# Mutations in a nanobody designed against a pyridoxamine 5'-phosphate oxidase N-terminal domain-containing protein

## Starting design

The starting design was a 120-residue nanobody (VHH) modelled against a pyridoxamine 5'-phosphate oxidase N-terminal domain-containing protein from the Terrabacteria group. All structures and changes in binding described here were predicted by computation, and none was observed experimentally.

Target sequence: MSEPGSFGLLEGHRYMRLTTFRRSGEAVPTTVWFALVEGRAYVFTSANSGKAKRIRNNPHVTLKPSNFRGRPRARSSVEAEARLMDKNEEEMPNRAIDQKYGWQYRLFNYVLGLPKNPPEHVFLELRPTGDPG

Starting nanobody: QVQLVETGGGLVQAGGSLRLSCAASGNLSGVIVIGWFRQAPGKQRELVAAITRAGRTFYADSVKGRFTISRDNTKGSVYLQMNSLKPEDTAVYYCAAGEKHDNYPAKFYWGRGTQVTVSS

Residues are numbered sequentially along each chain, without an antibody numbering scheme. The nanobody's CDR1, CDR2 and framework lay against a largely hydrophobic helical surface of the target, including Trp103, Leu107, Phe108, Tyr110 and Val111. CDR3 reached toward target strand residues Thr30 to Val32, Phe44 and Thr45 and loop residues Tyr15, Trp33 and Phe68. Binder Glu99 formed a salt bridge with target Arg69.

Each candidate was made from and compared with the baseline, the best design up to that point.

## Candidate 1: p.Phe58Tyr and p.Lys107Asn

With p.Phe58Tyr and p.Lys107Asn, predicted affinity was essentially unchanged. In CDR2, Tyr58 rested on target Tyr110 as phenylalanine had. In CDR3, Asn107 kept the contact with target Phe68 and added a hydrogen bond to target Tyr15. The added polar bonding brought no evident net benefit, and neither mutation was retained.

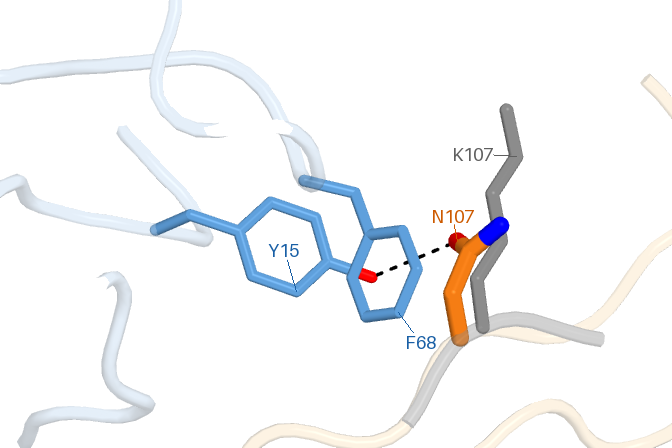
Binder p.Lys107Asn beside target Tyr15 and Phe68, with the old side chain gray, the new one orange and target residues blue. Each close-up shows one of several predicted models, with close polar atoms joined by dashes; a bond that most other predictions lack is treated as absent in the text.

## Candidate 2: p.Thr52Ala and p.Pro105Thr

The pair p.Thr52Ala and p.Pro105Thr was expected to enhance affinity. CDR2 position 52 only grazed the target before and after. In CDR3, Thr105 gave up proline's contacts with target Val32 and Trp33 but hydrogen-bonded to the backbone of target Thr31. Unlike proline, threonine can donate hydrogen bonds, which may suit this strand. Binder Ile32, Val33 and Ala50 also gained helix contacts. The contributions could not be separated, and both mutations entered the baseline.

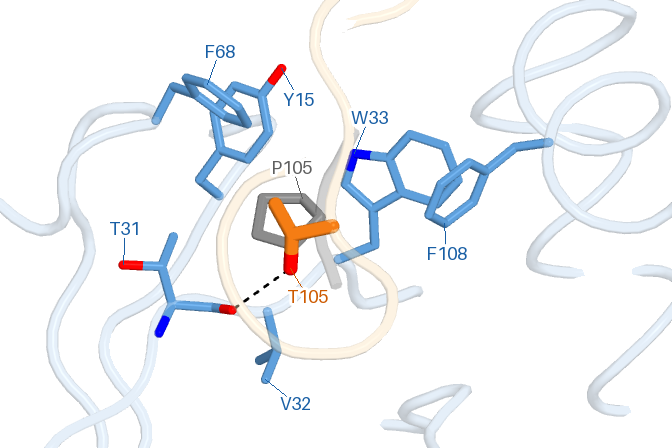
Binder p.Pro105Thr with target Tyr15, Thr31, Val32, Trp33, Phe68 and Phe108.

## Candidate 3: p.Ala106Phe and p.Lys107Glu

Combining p.Ala106Phe and p.Lys107Glu in CDR3 made predicted affinity fall sharply. Phe106 still lay against target Trp33 and Phe108 but lacked alanine's backbone hydrogen bond to Trp33. Glu107 stayed on target Phe68 and bonded to target Tyr15. Binder Ile32, Leu47 and Lys100 lost helix contacts, suggesting that the bulkier ring or the reversed charge unsettled the fit. The baseline was kept.

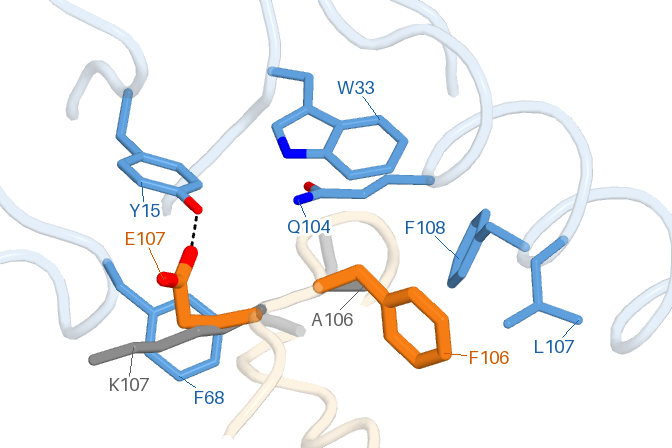
Binder p.Ala106Phe and p.Lys107Glu with target Tyr15, Trp33, Phe68 and Phe108.

## Candidate 4: p.Tyr104Phe and p.Ala106His

For p.Tyr104Phe with p.Ala106His, predicted affinity was much lower. Binder Phe104 kept tyrosine's contacts and added target Phe108 and Pro119, while His106 preserved those of alanine. The contacts therefore did not explain the loss, although the missing hydroxyl or the added bulk at 106 may have mattered. Both mutations were discarded.

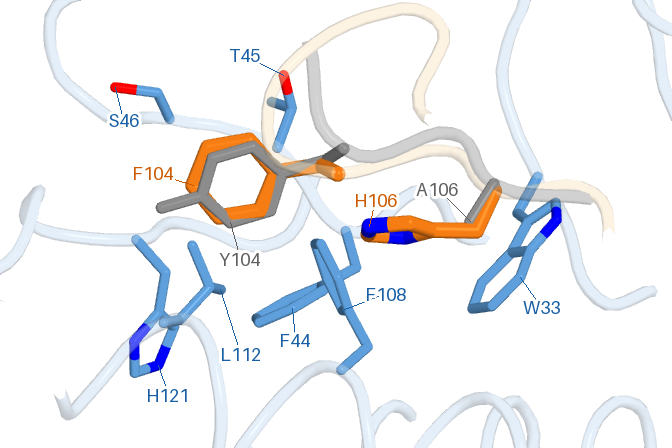
Binder p.Tyr104Phe and p.Ala106His with target Trp33, Phe44, Thr45, Phe108 and His121.

## Candidate 5: p.Glu99Leu and p.Phe108Glu

The predicted effect of p.Glu99Leu and p.Phe108Glu was strongly negative, and the complex could not be modelled with confidence. Leucine could not replace Glu99 in its salt bridge with target Arg69. Glutamate put a charge where binder Phe108 had covered target Gln104 and Leu107. Either mismatch could have been responsible, and the baseline stood.

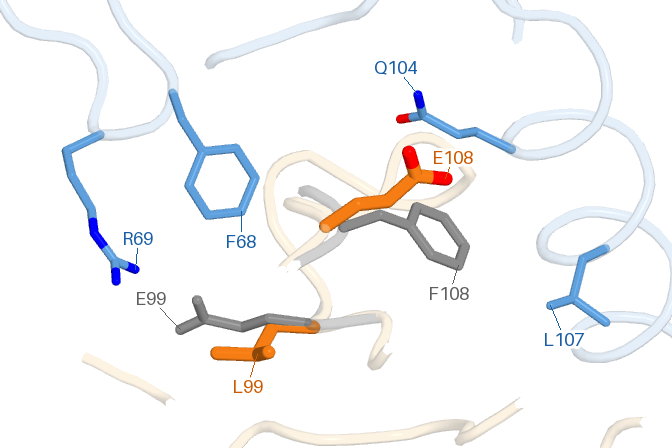
Binder p.Glu99Leu and p.Phe108Glu, laid onto the baseline pose, with target Phe68, Arg69, Gln104 and Leu107.

## Candidate 6: p.Val33Asn and p.Phe58Leu

Together, p.Val33Asn and p.Phe58Leu were expected to reduce affinity greatly, and no reliable pose emerged. CDR1 Val33 had sat against target Leu107 and Val111, whereas binder Phe58 only brushed target Tyr110. A polar amide on that hydrophobic surface seemed the likelier cause, though it was not tested alone. Neither mutation was kept.

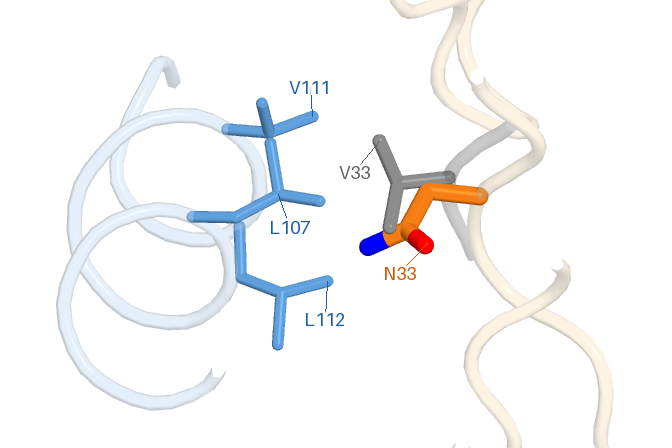
Binder p.Val33Asn with target Leu107, Val111 and Leu112.

## Candidate 7: p.Ala50Asp and p.Ala106Lys

Predicted affinity fell steeply with p.Ala50Asp and p.Ala106Lys, and the binder's placement became uncertain. CDR2 Ala50 had touched target Leu107, and binder Ala106 had fitted against target Trp33 and Phe108. Both mutations put a larger, charged group against nonpolar residues, where shedding water was probably costly. The pair was rejected.

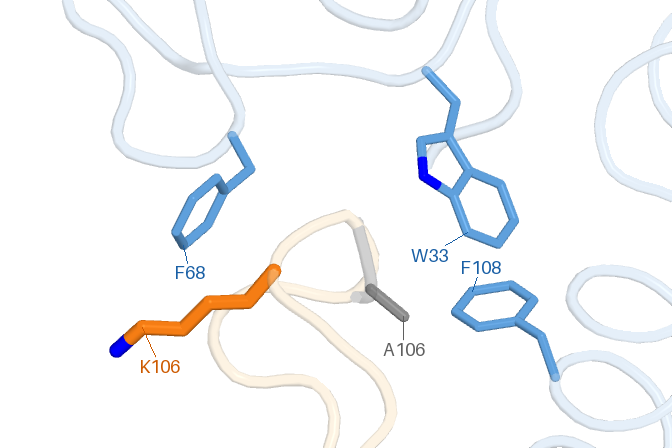
Binder p.Ala106Lys with target Trp33, Phe68 and Phe108.

## Candidate 8: p.Glu99Asp and p.Asn103Ser

With p.Glu99Asp and p.Asn103Ser in CDR3, predicted affinity was far lower. Asp99 lost the salt bridge to target Arg69 and made no stable contact, probably because aspartate is one methylene too short. Ser103 replaced asparagine's glancing contacts with a hydrogen bond to target Lys51, while binder Ala106 lost its backbone bond to target Tyr15. The baseline was unchanged.

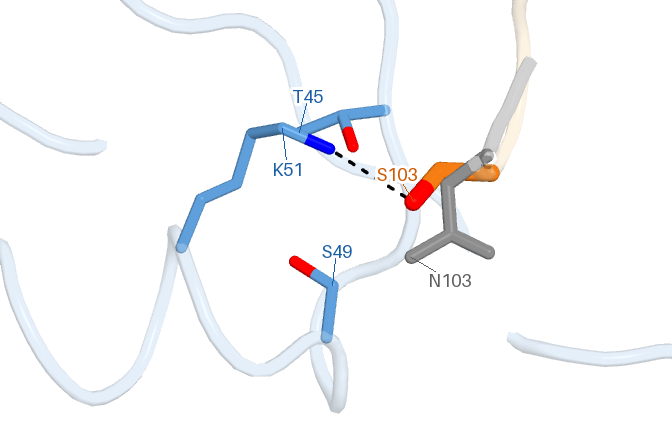
Binder p.Asn103Ser with target Thr45, Ser49 and Lys51.

## Candidate 9: p.His101Ala and p.Thr105Pro

The CDR3 mutations p.His101Ala and p.Thr105Pro had a large negative predicted effect. Ala101 still reached target Phe68. The restored proline, however, lost threonine's contacts and its bond to the target Thr31 backbone, and only skimmed target Trp33. Binder Ile32, Val33 and Ala50 also lost helix contacts, suggesting a shift of the whole nanobody. Neither mutation was carried forward.

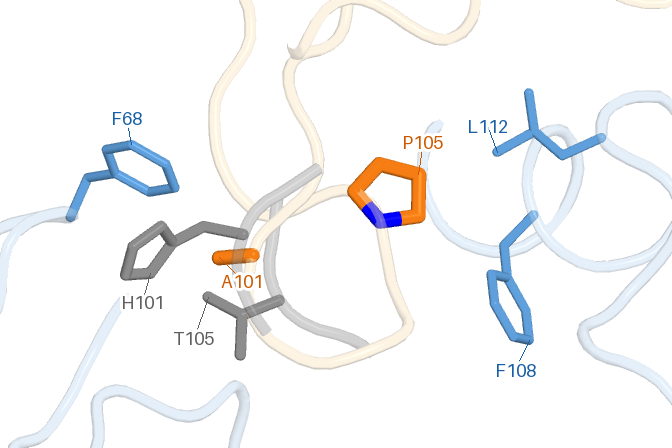
Binder p.Thr105Pro and p.His101Ala with target Phe68, Phe108 and Leu112, the baseline binder laid onto the new pose.

## Candidate 10: p.Ala106Phe

On its own, p.Ala106Phe was expected to reduce affinity. The ring touched target Trp33 and Phe108 as alanine had, but the backbone bond to target Tyr15 was lost, as was binder Lys100's contact with target Phe108. The site appeared to favor a small residue, and alanine was retained. The milder loss than in candidate 3 suggested that p.Lys107Glu had added to the cost there.

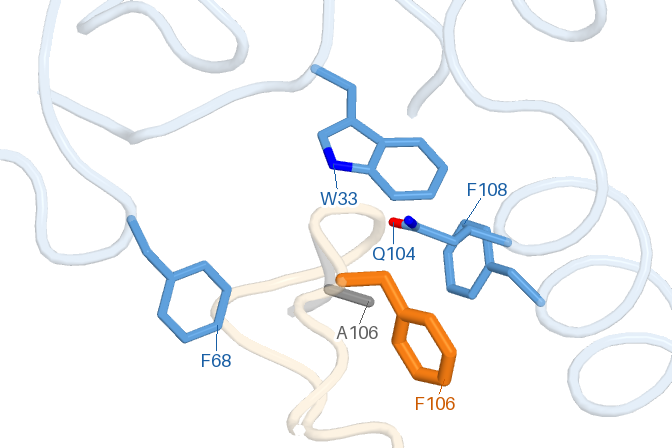
Binder p.Ala106Phe with target Trp33, Phe68, Gln104 and Phe108.

## Candidate 11: p.His101Val

With p.His101Val alone, predicted affinity rose. Histidine had contacted target Phe68, whereas valine bridged Phe68 and target Thr31. Binder Glu99 and Thr105 left Phe68, and Thr105 gained a hydrogen bond to the target Trp33 backbone. A compact, branched, nonpolar side chain may have seated the loop better against the strand. This candidate became the baseline.

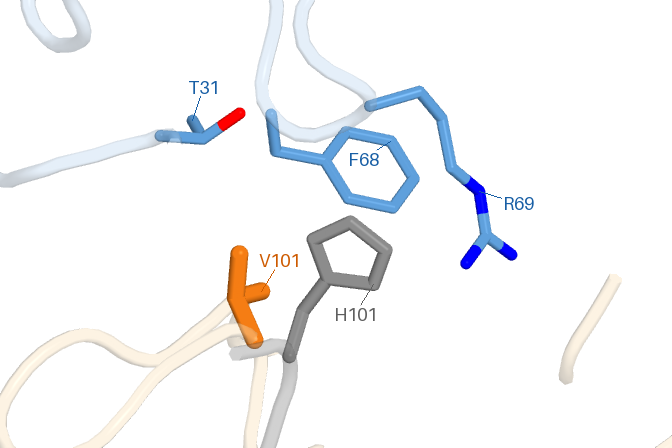
Binder p.His101Val with target Thr31, Phe68 and Arg69.

## Candidate 12: p.Ala52Tyr and p.Val101Leu

Predicted affinity was markedly lower with p.Ala52Tyr and p.Val101Leu. Tyr52 pressed on target Val111 and Leu114, which alanine had scarcely reached, and Leu101 kept valine's partners. Binder Ile32, Leu47 and Ala50 lost helix contacts, so the added bulk may have displaced existing packing. Both mutations were dropped.

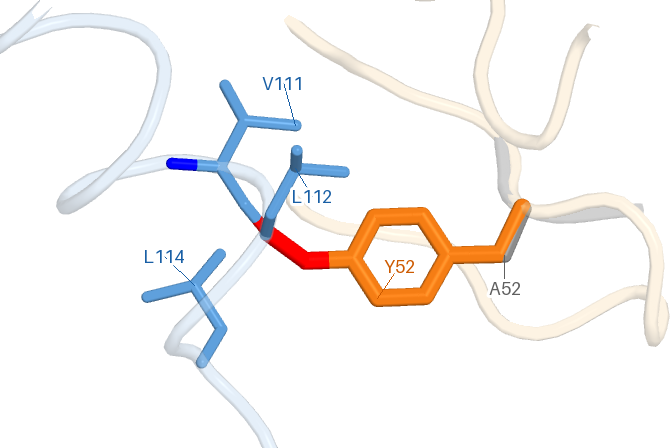
Binder p.Ala52Tyr with target Val111, Leu112 and Leu114, the baseline binder laid onto the new pose.

## Candidate 13: p.Val101Arg and p.Asp102Ala

For p.Val101Arg with p.Asp102Ala, the predicted effect was negative. Arg101 left target Thr31 and brought its positive charge close to target Arg69. Ala102 lost aspartate's salt bridge to target Lys51 and its contact with target Thr30. Both changes plausibly worsened the match to this basic region, and binder Tyr104 and Thr105 also lost hydrogen bonds to the target backbone. The baseline was retained.

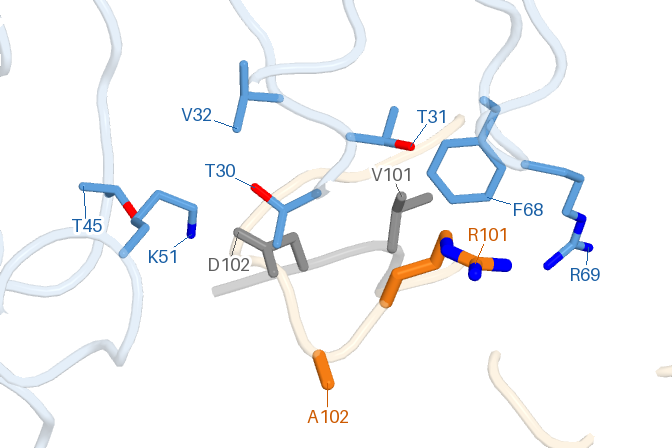
Binder p.Val101Arg and p.Asp102Ala with target Thr30, Thr31, Lys51, Phe68 and Arg69.

## Candidate 14: p.Asp102Glu and p.Phe108Asp

Introducing p.Asp102Glu and p.Phe108Asp was expected to reduce affinity substantially. Glu102 preserved the salt bridge to target Lys51 but no longer touched target Thr30. Asp108 hydrogen-bonded to target Gln104 but lost phenylalanine's contact with target Leu107. As in candidate 5, an acid seemed a poor substitute for this ring, though it was never tested alone. Neither mutation was adopted.

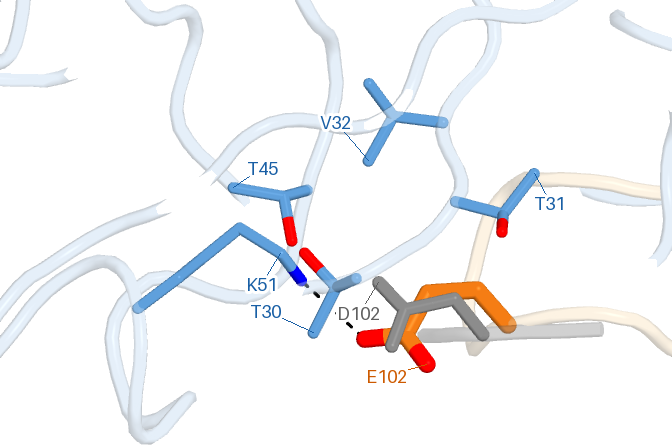
Binder p.Asp102Glu with target Thr30, Thr31, Thr45 and Lys51.

## Candidate 15: p.Phe58Ile and p.Asn103Trp

With p.Phe58Ile and p.Asn103Trp, predicted affinity was higher. Ile58 maintained the contact with target Tyr110. Where asparagine had made only glancing contacts, binder Trp103 lay against target Thr45, Ser46, Ser49 and Pro119, and binder Tyr104 gained packing with target Asn109 and Pro119. The broad indole ring probably covered underused surface, although its contribution was not isolated. Both mutations joined the baseline.

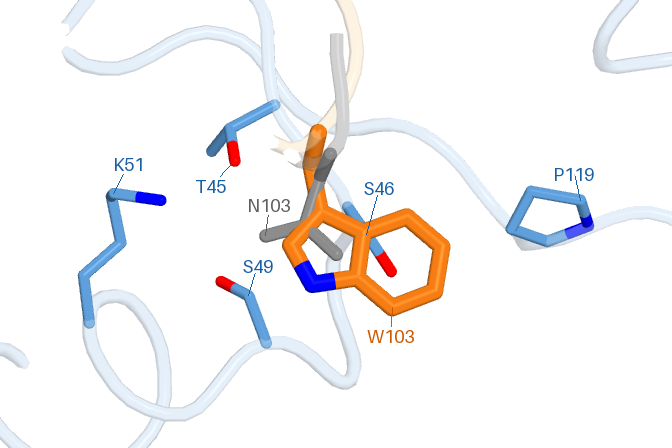
Binder p.Asn103Trp with target Thr45, Ser46, Ser49, Lys51 and Pro119.

## Candidate 16: p.Ile58Tyr and p.Thr105Pro

The combination of p.Ile58Tyr and p.Thr105Pro made predicted affinity fall considerably. Tyr58 stayed on target Tyr110. Pro105 lost threonine's contacts with target Tyr15, Val32 and Trp33, including the backbone hydrogen bond, and met target Phe108 instead. Binder Ile32, Phe37 and Leu47 lost helix contacts. Because Tyr58 had been tolerated in candidate 1, proline was the likelier cause. The baseline stood.

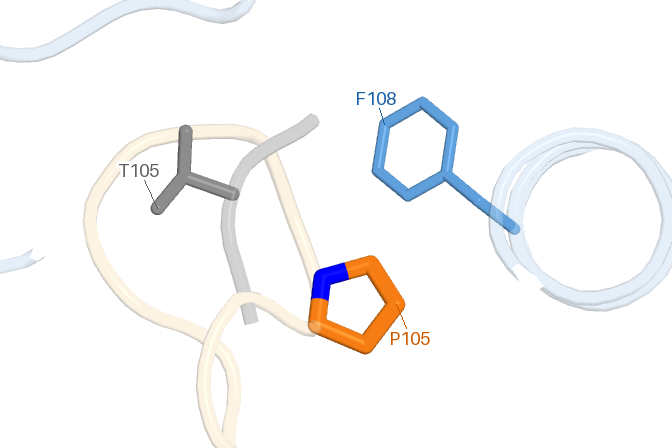
Binder p.Thr105Pro with target Phe108, the baseline binder laid onto the new pose.

## Final design

Candidate 15 was the best overall, carrying p.Thr52Ala, p.Phe58Ile, p.His101Val, p.Asn103Trp and p.Pro105Thr. Its interface was modelled with confidence, and its predicted affinity was much higher than that of the starting design.

Final nanobody: QVQLVETGGGLVQAGGSLRLSCAASGNLSGVIVIGWFRQAPGKQRELVAAIARAGRTIYADSVKGRFTISRDNTKGSVYLQMNSLKPEDTAVYYCAAGEKVDWYTAKFYWGRGTQVTVSS

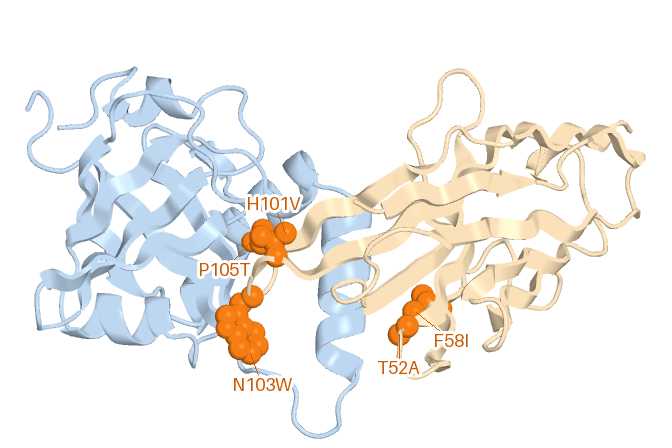
The whole final complex, with the target pale blue, the binder pale orange and side chains that differ from the start as orange spheres.

## What the predictions favored

Against the target's helical surface, the predictions favored nonpolar binder residues: Ile32, Val33, Phe37, Leu47, Ala50 and Phe108, with Ile58 on target Tyr110. In CDR3, they favored compact Val101 between target Thr31 and Phe68, aromatic Trp103 and Tyr104 near target Thr45 and Pro119, hydrogen-bonding Thr105 beside the target backbone, and small Ala106 against target Trp33. Acidic Glu99 and Asp102 complemented target Arg69 and Lys51.

Disfavored designs had polar or charged groups at binder positions 33, 50 or 108, bulk at 52 or 106, proline at 105, a shortened or missing acid at 99, or positive charge near target Arg69. Only p.His101Val and p.Ala106Phe were tested singly, so the other preferences were inferred from paired mutations and modelled contacts.